# Substitutions in a minibinder against a Flavobacteriaceae response regulator

The target is a response regulator from Flavobacteriaceae, possibly a single domain of the protein.

Target sequence: MIKTVLVIEDDLITMYLNKMVLESSSFCDNIVEATNGEEALSYFENIEKGDIPMDNLPEVILLDLNMPVMDGWEFFETYLQKFPEFAKKTKIFILSSSTNHEDQERVQKDPNIAAFLSKPLDEEVHFNIINSSFNKQ

Starting minibinder: SRRRRRLNYKLFLLGGSTYRMLKHFGVDNVTKEELKKVAEDAVEEAGGVDEDFLTESLLDFIKKKMPEDDFEKAKDEIRSNLRRMIEKLFN

Backbone model:
Amino acid sequence: MIKTVLVIEDDLITMYLNKMVLESSSFCDNIVEATNGEEALSYFENIEKGDIPMDNLPEVILLDLNMPVMDGWEFFETYLQKFPEFAKKTKIFILSSSTNHEDQERVQKDPNIAAFLSKPLDEEVHFNIINSSFNKQ
Amino acid sequence: SRRRRRLNYKLFLLGGSTYRMLKHFGVDNVTKEELKKVAEDAVEEAGGVDEDFLTESLLDFIKKKMPEDDFEKAKDEIRSNLRRMIEKLFN
Repeated sequence: MIKTVLVIEDDLITMYLNKMVLESSSFCDNIVEATNGEEALSYFENIEKGDIPMDNLPEVILLDLNMPVMDGWEFFETYLQKFPEFAKKTKIFILSSSTNHEDQERVQKDPNIAAFLSKPLDEEVHFNIINSSFNKQ
Repeated sequence: SRRRRRLNYKLFLLGGSTYRMLKHFGVDNVTKEELKKVAEDAVEEAGGVDEDFLTESLLDFIKKKMPEDDFEKAKDEIRSNLRRMIEKLFN
């Protein structure tokens, strides 16, 4: 059972749908929402400061690429740089509509990305992929 | 059947997602189950998923749950949100 999933998504409609998919399947105990990369980074800063318990460190990050303020790639790079010990305990999945070949090649080459998941989030399509990444199957 | 089960699941997601969207607009007097039922009835009446009919059926139900002035101010945004939810779920 995954305890905490962080969903990083700027589109509120997509966020409503993602939450319904995660909740209806009882995929995790807690869903944390961030609407851009800065909000997501603040969540991890709050864990580091002790304002949020370490038990609430997300085991899964569902990361959109196209976001205002701080896009998905900028978040990804900053997160790995600032929080390398947290990154060892988290699995990052790109959840995006992007058909950009550069994005897809980057995902394939980067060992810090567990998989690319095409939007929309779908229990039948994606949950086996996510669960398989936790090598205890 | 799998097709029927997948349709029912998507209607469930639509009901729940609409519920969450409506809380953003301060609408607290509807349930996920009511919204799902409106969507189910619309699909049955149209003989399938007709995106415009489904959107307007949900919008008409929501109109009855809001003060008239509040609905008129929000209706275009609510309609747009409903269309986007339906598009993402059924296309």

All structures and binding outcomes here are computed predictions, not measurements.

## Variant 1: R6L

R6L scores far below the starting design. In the binder's first helix, R6 forms salt bridges with target D122 and E124 and also lies against E124. With leucine there, the binder can no longer be placed reliably. A likely reason is that a short hydrocarbon side chain offers these carboxylates neither charge nor hydrogen bonds.

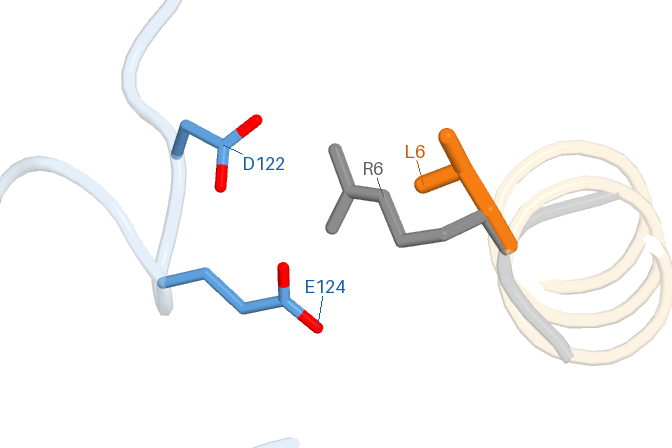
R6L near target D122 and E124, overlaid on the earlier design's pose, with the old side chain gray, the new one orange and target residues blue. The close-ups each come from a single predicted structure, whose polar contacts are dashed; a bond that most other predictions lack is treated as absent in the text.

## Variant 2: L13A

L13A is expected to reduce affinity sharply. Binder L13, also in helix 1, rests against M20 and V21 on a target helix, and the alanine variant has no dependable binding mode. A lone methyl group probably leaves too much of this hydrophobic patch uncovered.

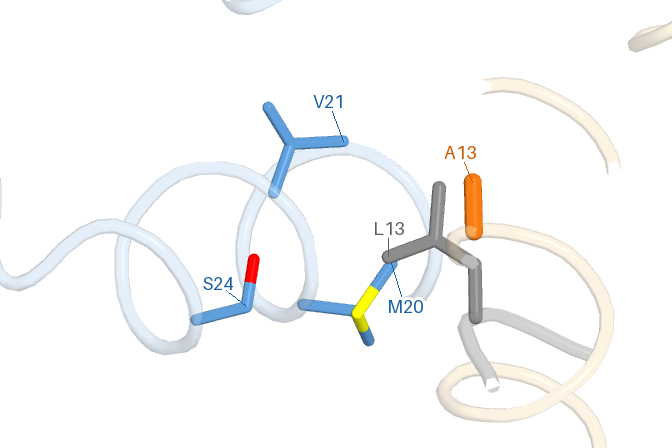
L13A with target M20, V21 and S24.

## Variant 3: R20M

R20M ranks far higher than the starting design and becomes the running best. Binder R20, in helix 1, lies across target Y16, K19 and M20. It pairs with target E23 but also brings its positive charge close to K19. Methionine keeps the packing and gives up the charge. Relief from repulsion, together with a more hydrophobic surface, seems to outweigh the lost salt bridge.

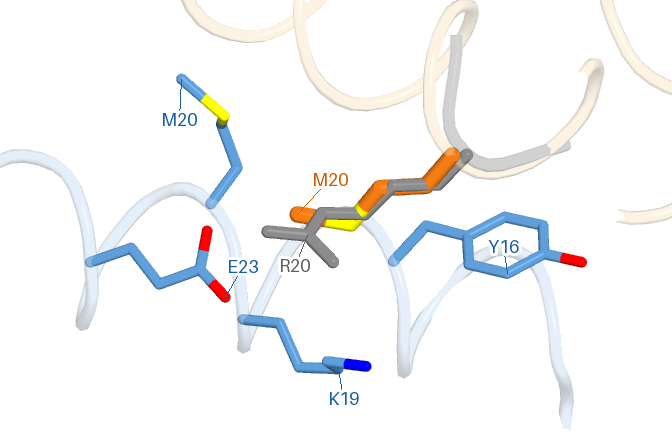
R20M with target Y16, K19, M20 and E23.

## Variant 4: R84K

R84K scores level with the running best and is not kept. From binder helix 4, R84 pairs with target D11 and leans on target I13. Lysine still touches I13 but loses the salt bridge, which suggests that this pairing adds little.

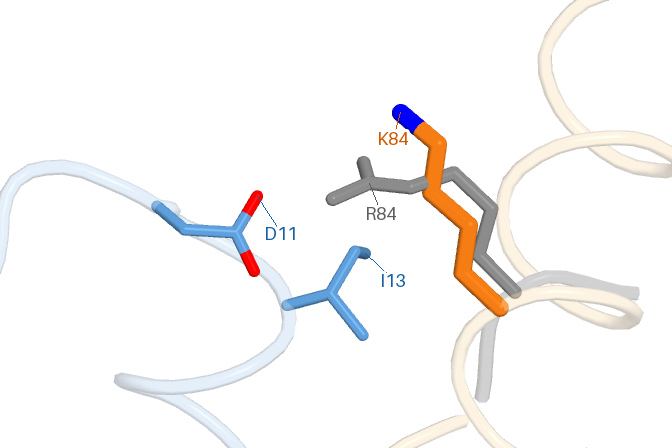
R84K with target D11 and I13.

## Variant 5: Y9I

With Y9I, the design ranks lower. Y9, in binder helix 1, only grazes target V21 and E123, and isoleucine makes no consistent contact at all. The shorter side chain may lack the reach, though such faint contacts hardly explain the drop.

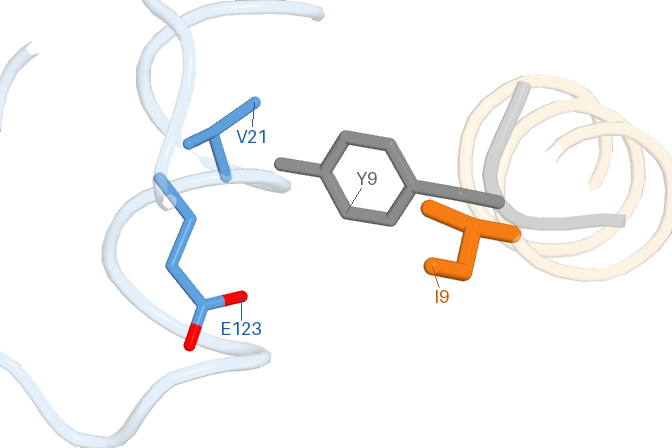
Y9I with target V21 and E123.

## Variant 6: L13I

L13I is expected to enhance affinity, and it joins R20M in the running best. Isoleucine covers target M20 and V21, as leucine did. The new contacts appear one helical turn away, where binder Y9 now settles against target E123 and hydrogen bonds to its backbone. Moving the side chain's branch closer to the backbone may seat the helix a little differently, allowing Y9 to engage.

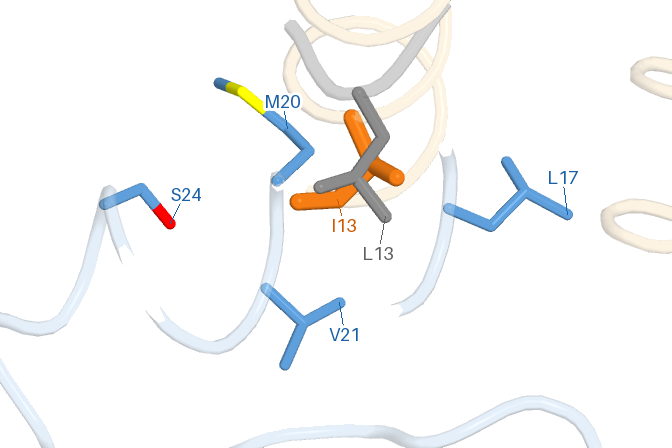
L13I with target L17, M20, V21 and S24.

## Variant 7: R6H

R6H scores below the running best. Arginine's salt bridges to target D122 and E124 give way to a histidine hydrogen bond with E124, and binder R2 also loses a salt bridge to E124. Histidine is polar but shorter and mostly uncharged, so it is probably only a partial substitute at this acidic patch.

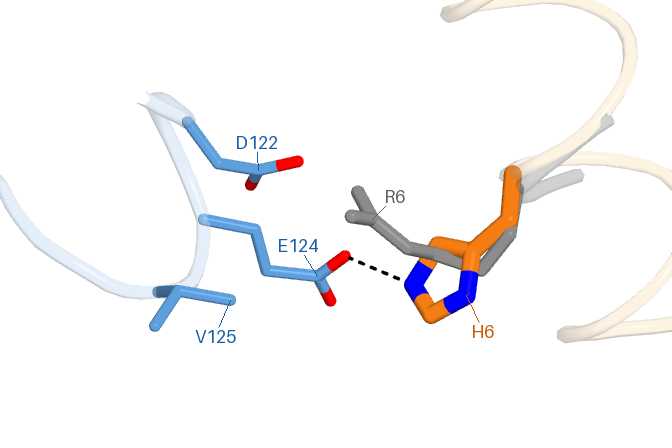
R6H with target D122, E124 and V125.

## Variant 8: R6Y

A large reduction in affinity is expected from R6Y. Tyrosine lies against target D122 and hydrogen bonds to it, but the ionic pairing of position 6 is gone, and binder R2 and R5 let go of target E124 too. Taken with leucine and histidine, this suggests that a long, positive side chain here helps hold the neighboring arginines on the target.

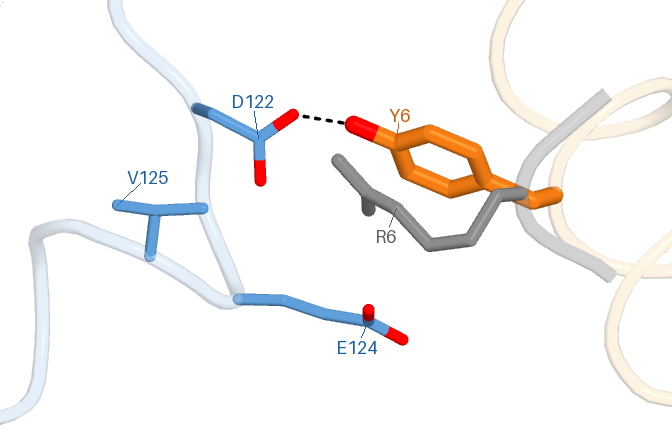
R6Y with target D122, E124 and V125.

## Variant 9: F12L

F12L leaves the ranking about where it was and is not carried forward. F12, in binder helix 1, covers target M20 and S24, while leucine reaches only M20.

Elsewhere, binder S17 gains a hydrogen bond to the backbone of target Y16, and binder K32 pairs with target E23. In helix 4, M85 loses contact with target Y16, and K88 with target D11 and I13. These shifts may cancel out, and the aromatic ring appears dispensable.

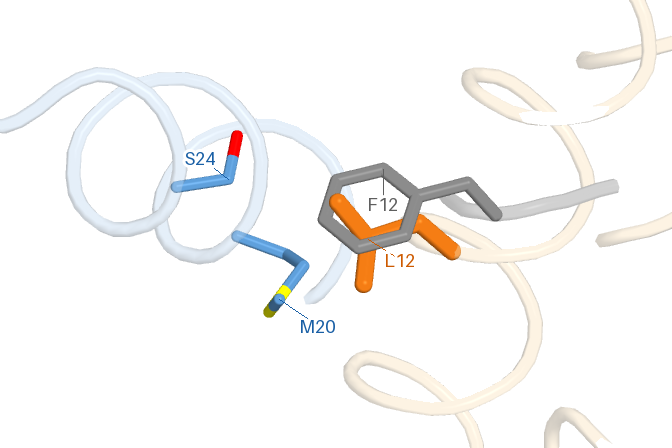
F12L with target M20 and S24.

## Variant 10: M20W

Substituting M20W in the binder lowers its rank. Tryptophan retains methionine's contacts with target Y16 and K19 but misses target M20. Binder K32 gains a salt bridge to target E23, while binder K88 loses its own to target D11. Being uncharged is apparently not enough at position 20, where a flexible chain probably follows the surface better than a broad, rigid ring.

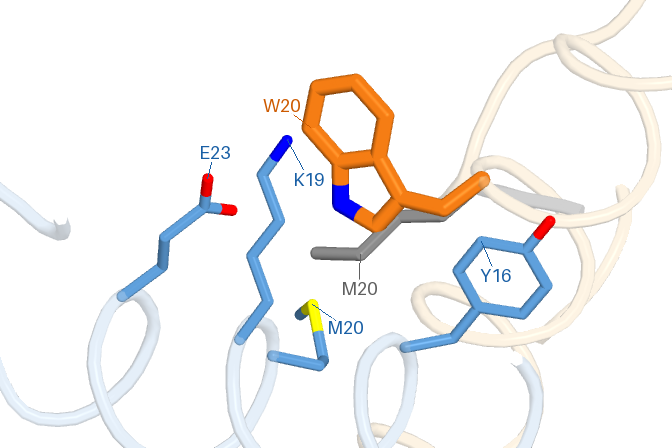
Binder M20W with target Y16, K19, M20 and E23.

## Variant 11: R84D

R84D is expected to leave affinity essentially unchanged, so arginine stays. Aspartate still touches target I13, but it puts a negative charge beside target D11 where there was a salt bridge. Binder M85 shifts from target Y16 to L17, and binder K88 comes off target I13. Since even charge reversal is tolerated, the charge at position 84 seems to matter little.

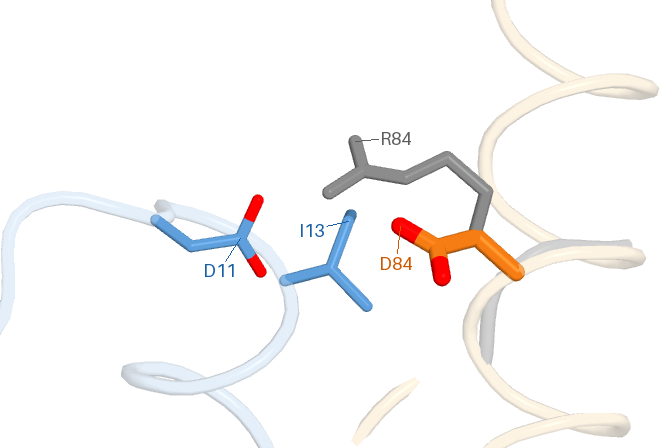
R84D with target D11 and I13.

## Variant 12: K88G

The K88G variant scores below the running best. K88, in binder helix 4, pairs with target D11 and lays its chain across target I13 and L17. Glycine gives all this up and only brushes target P120. Lost packing may matter more than lost charge, since the same salt bridge disappeared with F12L at no net cost. Glycine could also loosen the helix.

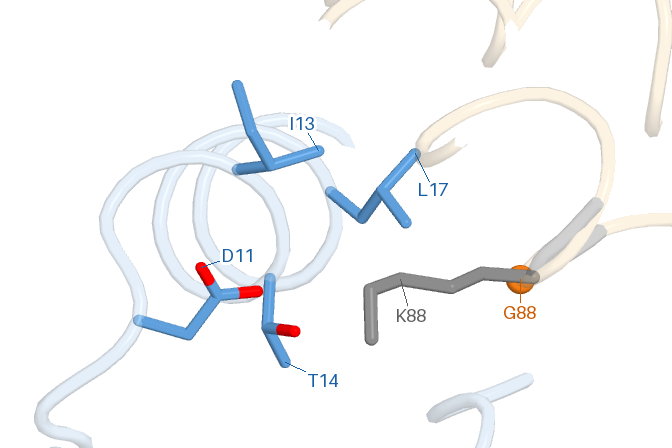
K88G with target D11, I13, T14 and L17.

## Variant 13: K32N

K32N ranks alongside the running best without replacing it. Position 32 is in binder helix 2, where lysine and asparagine alike merely skim target M20. Exchanging polar side chains at the rim of the interface seems to make little difference.

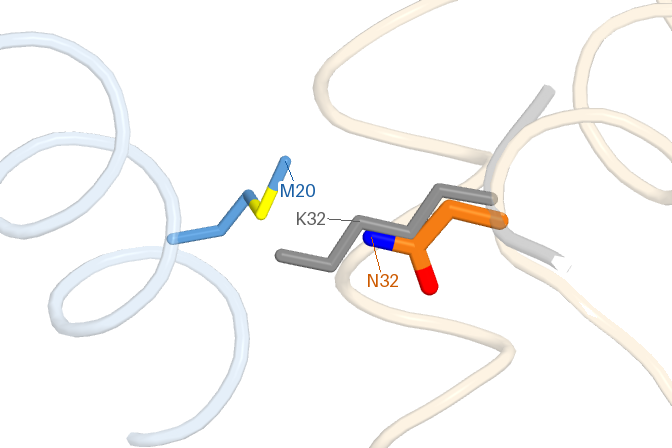
K32N with target M20.

## Variant 14: K32V

K32V is expected to reduce affinity. Lysine's faint touch on target M20 disappears, and valine finds no lasting contact. That is too small a change to explain the result. Valine may suit this spot in the binder's own fold less well than the polar residues do, but this is a guess.

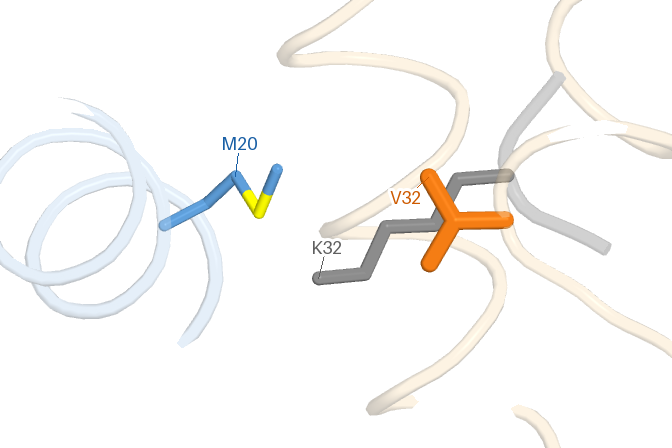
K32V with target M20.

## Variant 15: I13F

Binder I13F ranks far lower than the running best. Isoleucine fits against target M20 and V21, whereas phenylalanine leaves the complex without a well-defined arrangement. The ring is hydrophobic but probably too bulky. Together with the alanine result, this points to a narrow size range at position 13.

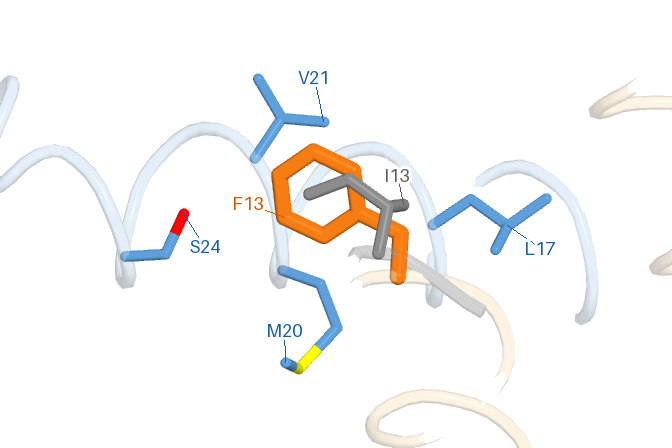
Binder I13F with target L17, M20, V21 and S24.

## Variant 16: Y9R

Y9R scores far below the running best. In the current design, Y9 lies against target D122 and E123 and hydrogen bonds to the E123 backbone. Arginine instead forms a salt bridge with E123 and hydrogen bonds with target S24 and S25.

Meanwhile, binder R2 loses its salt bridge to target E124, R6 no longer lies against E124, and S17 comes away from target L17. The new polar contacts may come at the cost of how helix 1 sits. Neither arginine nor isoleucine appears able to stand in for the tyrosine ring.

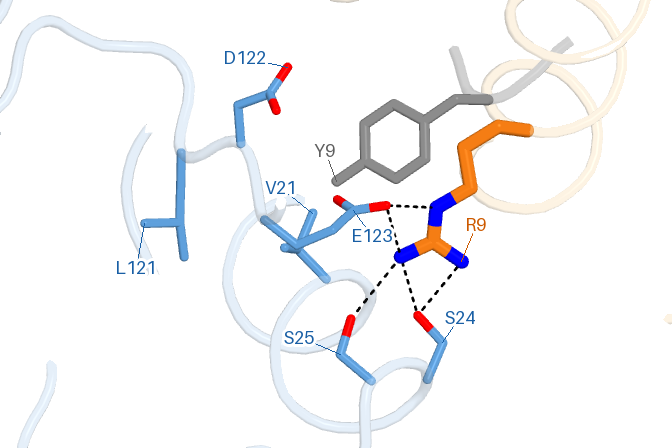
Y9R with target V21, S24, S25, L121, D122 and E123.

## Variant 17: K88R

For K88R, the expected affinity is about the same, and lysine is retained. Arginine preserves the salt bridge to target D11 and the contact with target L17, while trading packing on target I13 for a hydrogen bond to T14. Either long, basic side chain seems able to supply what glycine lacks.

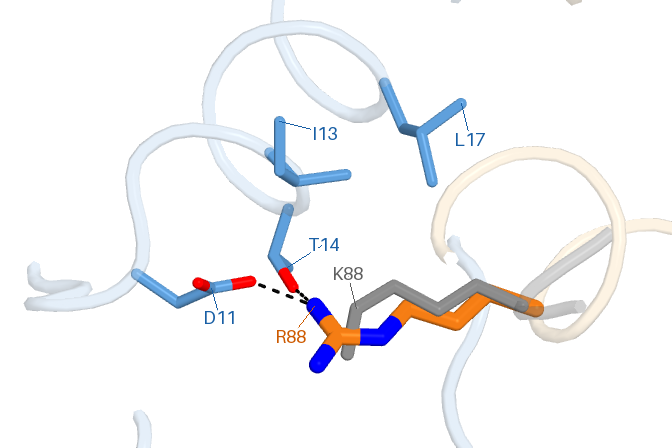
K88R with target D11, I13, T14 and L17.

## Variant 18: I13N

I13N in the binder is expected to reduce affinity greatly. Isoleucine's fit against target M20 and V21 is lost, and no convincing binding mode emerges. Asparagine is fairly close in size, so polarity is the likelier problem: its amide would give up water to face hydrophobic side chains that offer little hydrogen bonding.

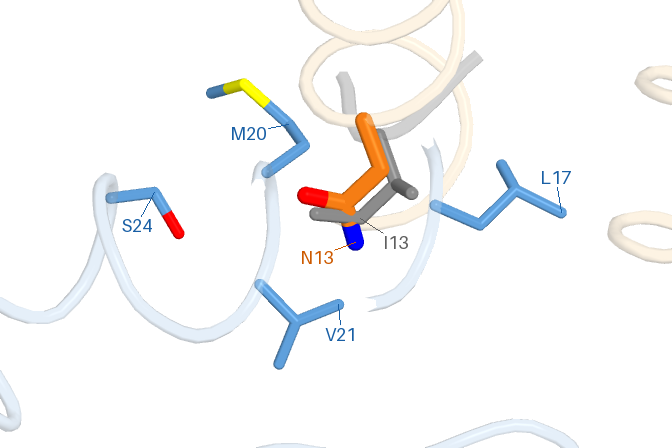
Binder I13N with target L17, M20, V21 and S24.

## Variant 19: S17P

S17P ranks far lower. Binder S17 sits within helix 1, close against target Y16 and L17, and with proline the binder has no reliable position on the target. Proline lacks the backbone NH that a helix needs and probably distorts this central stretch, so the result says little about whether serine itself is required.

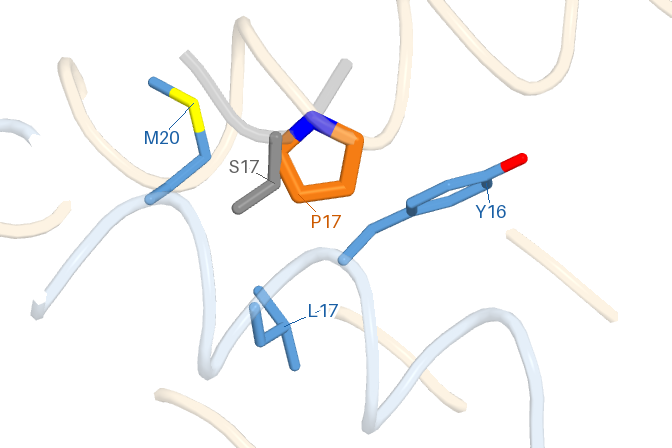
S17P with target Y16, L17 and M20.

## The final design

The overall best is variant 6, which carries R20M and L13I. It scores far above the starting design, and its interface is predicted with confidence.

Final sequence: SRRRRRLNYKLFILGGSTYMMLKHFGVDNVTKEELKKVAEDAVEEAGGVDEDFLTESLLDFIKKKMPEDDFEKAKDEIRSNLRRMIEKLFN

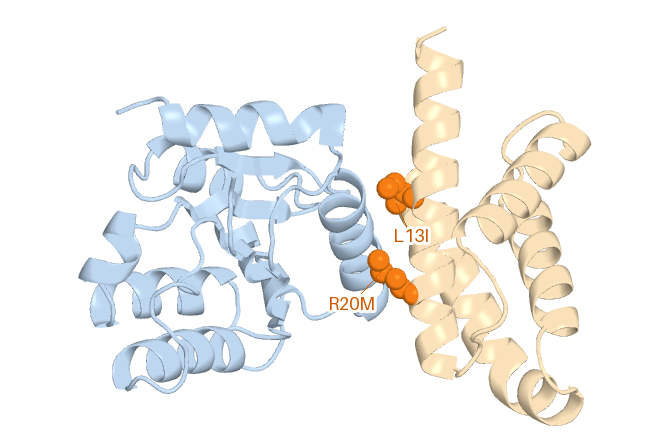
The whole final complex, with the target pale blue, the binder pale orange and the side chains that differ from the start as orange spheres.

## What this target wants from a binder

The predictions favor close hydrophobic packing from binder helix 1 onto target Y16, L17, M20 and V21. Binder position 13 does best with a medium-sized aliphatic side chain, isoleucine ahead of leucine, while small, aromatic and polar replacements fare much worse. At position 20, flexible, neutral methionine is preferred to tryptophan and to arginine, whose charge sits near target K19. Position 12 accepts phenylalanine or leucine.

At the acidic stretch from target D122 to E124, the predictions favor arginine at binder position 6, alongside R2 and R5, and tyrosine at position 9 against the E123 backbone.

Binder helix 4 covers target I13, Y16 and L17 through N81, M85, K88 and L89, of which only K88 is varied here. Position 88 favors a long side chain, lysine or arginine, near target D11. Position 84 tolerates either charge, and position 32 in helix 2 takes lysine or asparagine.

The changes to avoid, going by these predictions, are removing the charge at binder position 6, replacing the ring at 9, straying in size or polarity at 13, and introducing proline at 17, valine at 32 or glycine at 88. A salt bridge is not worth having for its own sake: R20M gives one up and ranks far higher, while Y9R makes a new one and ranks far lower.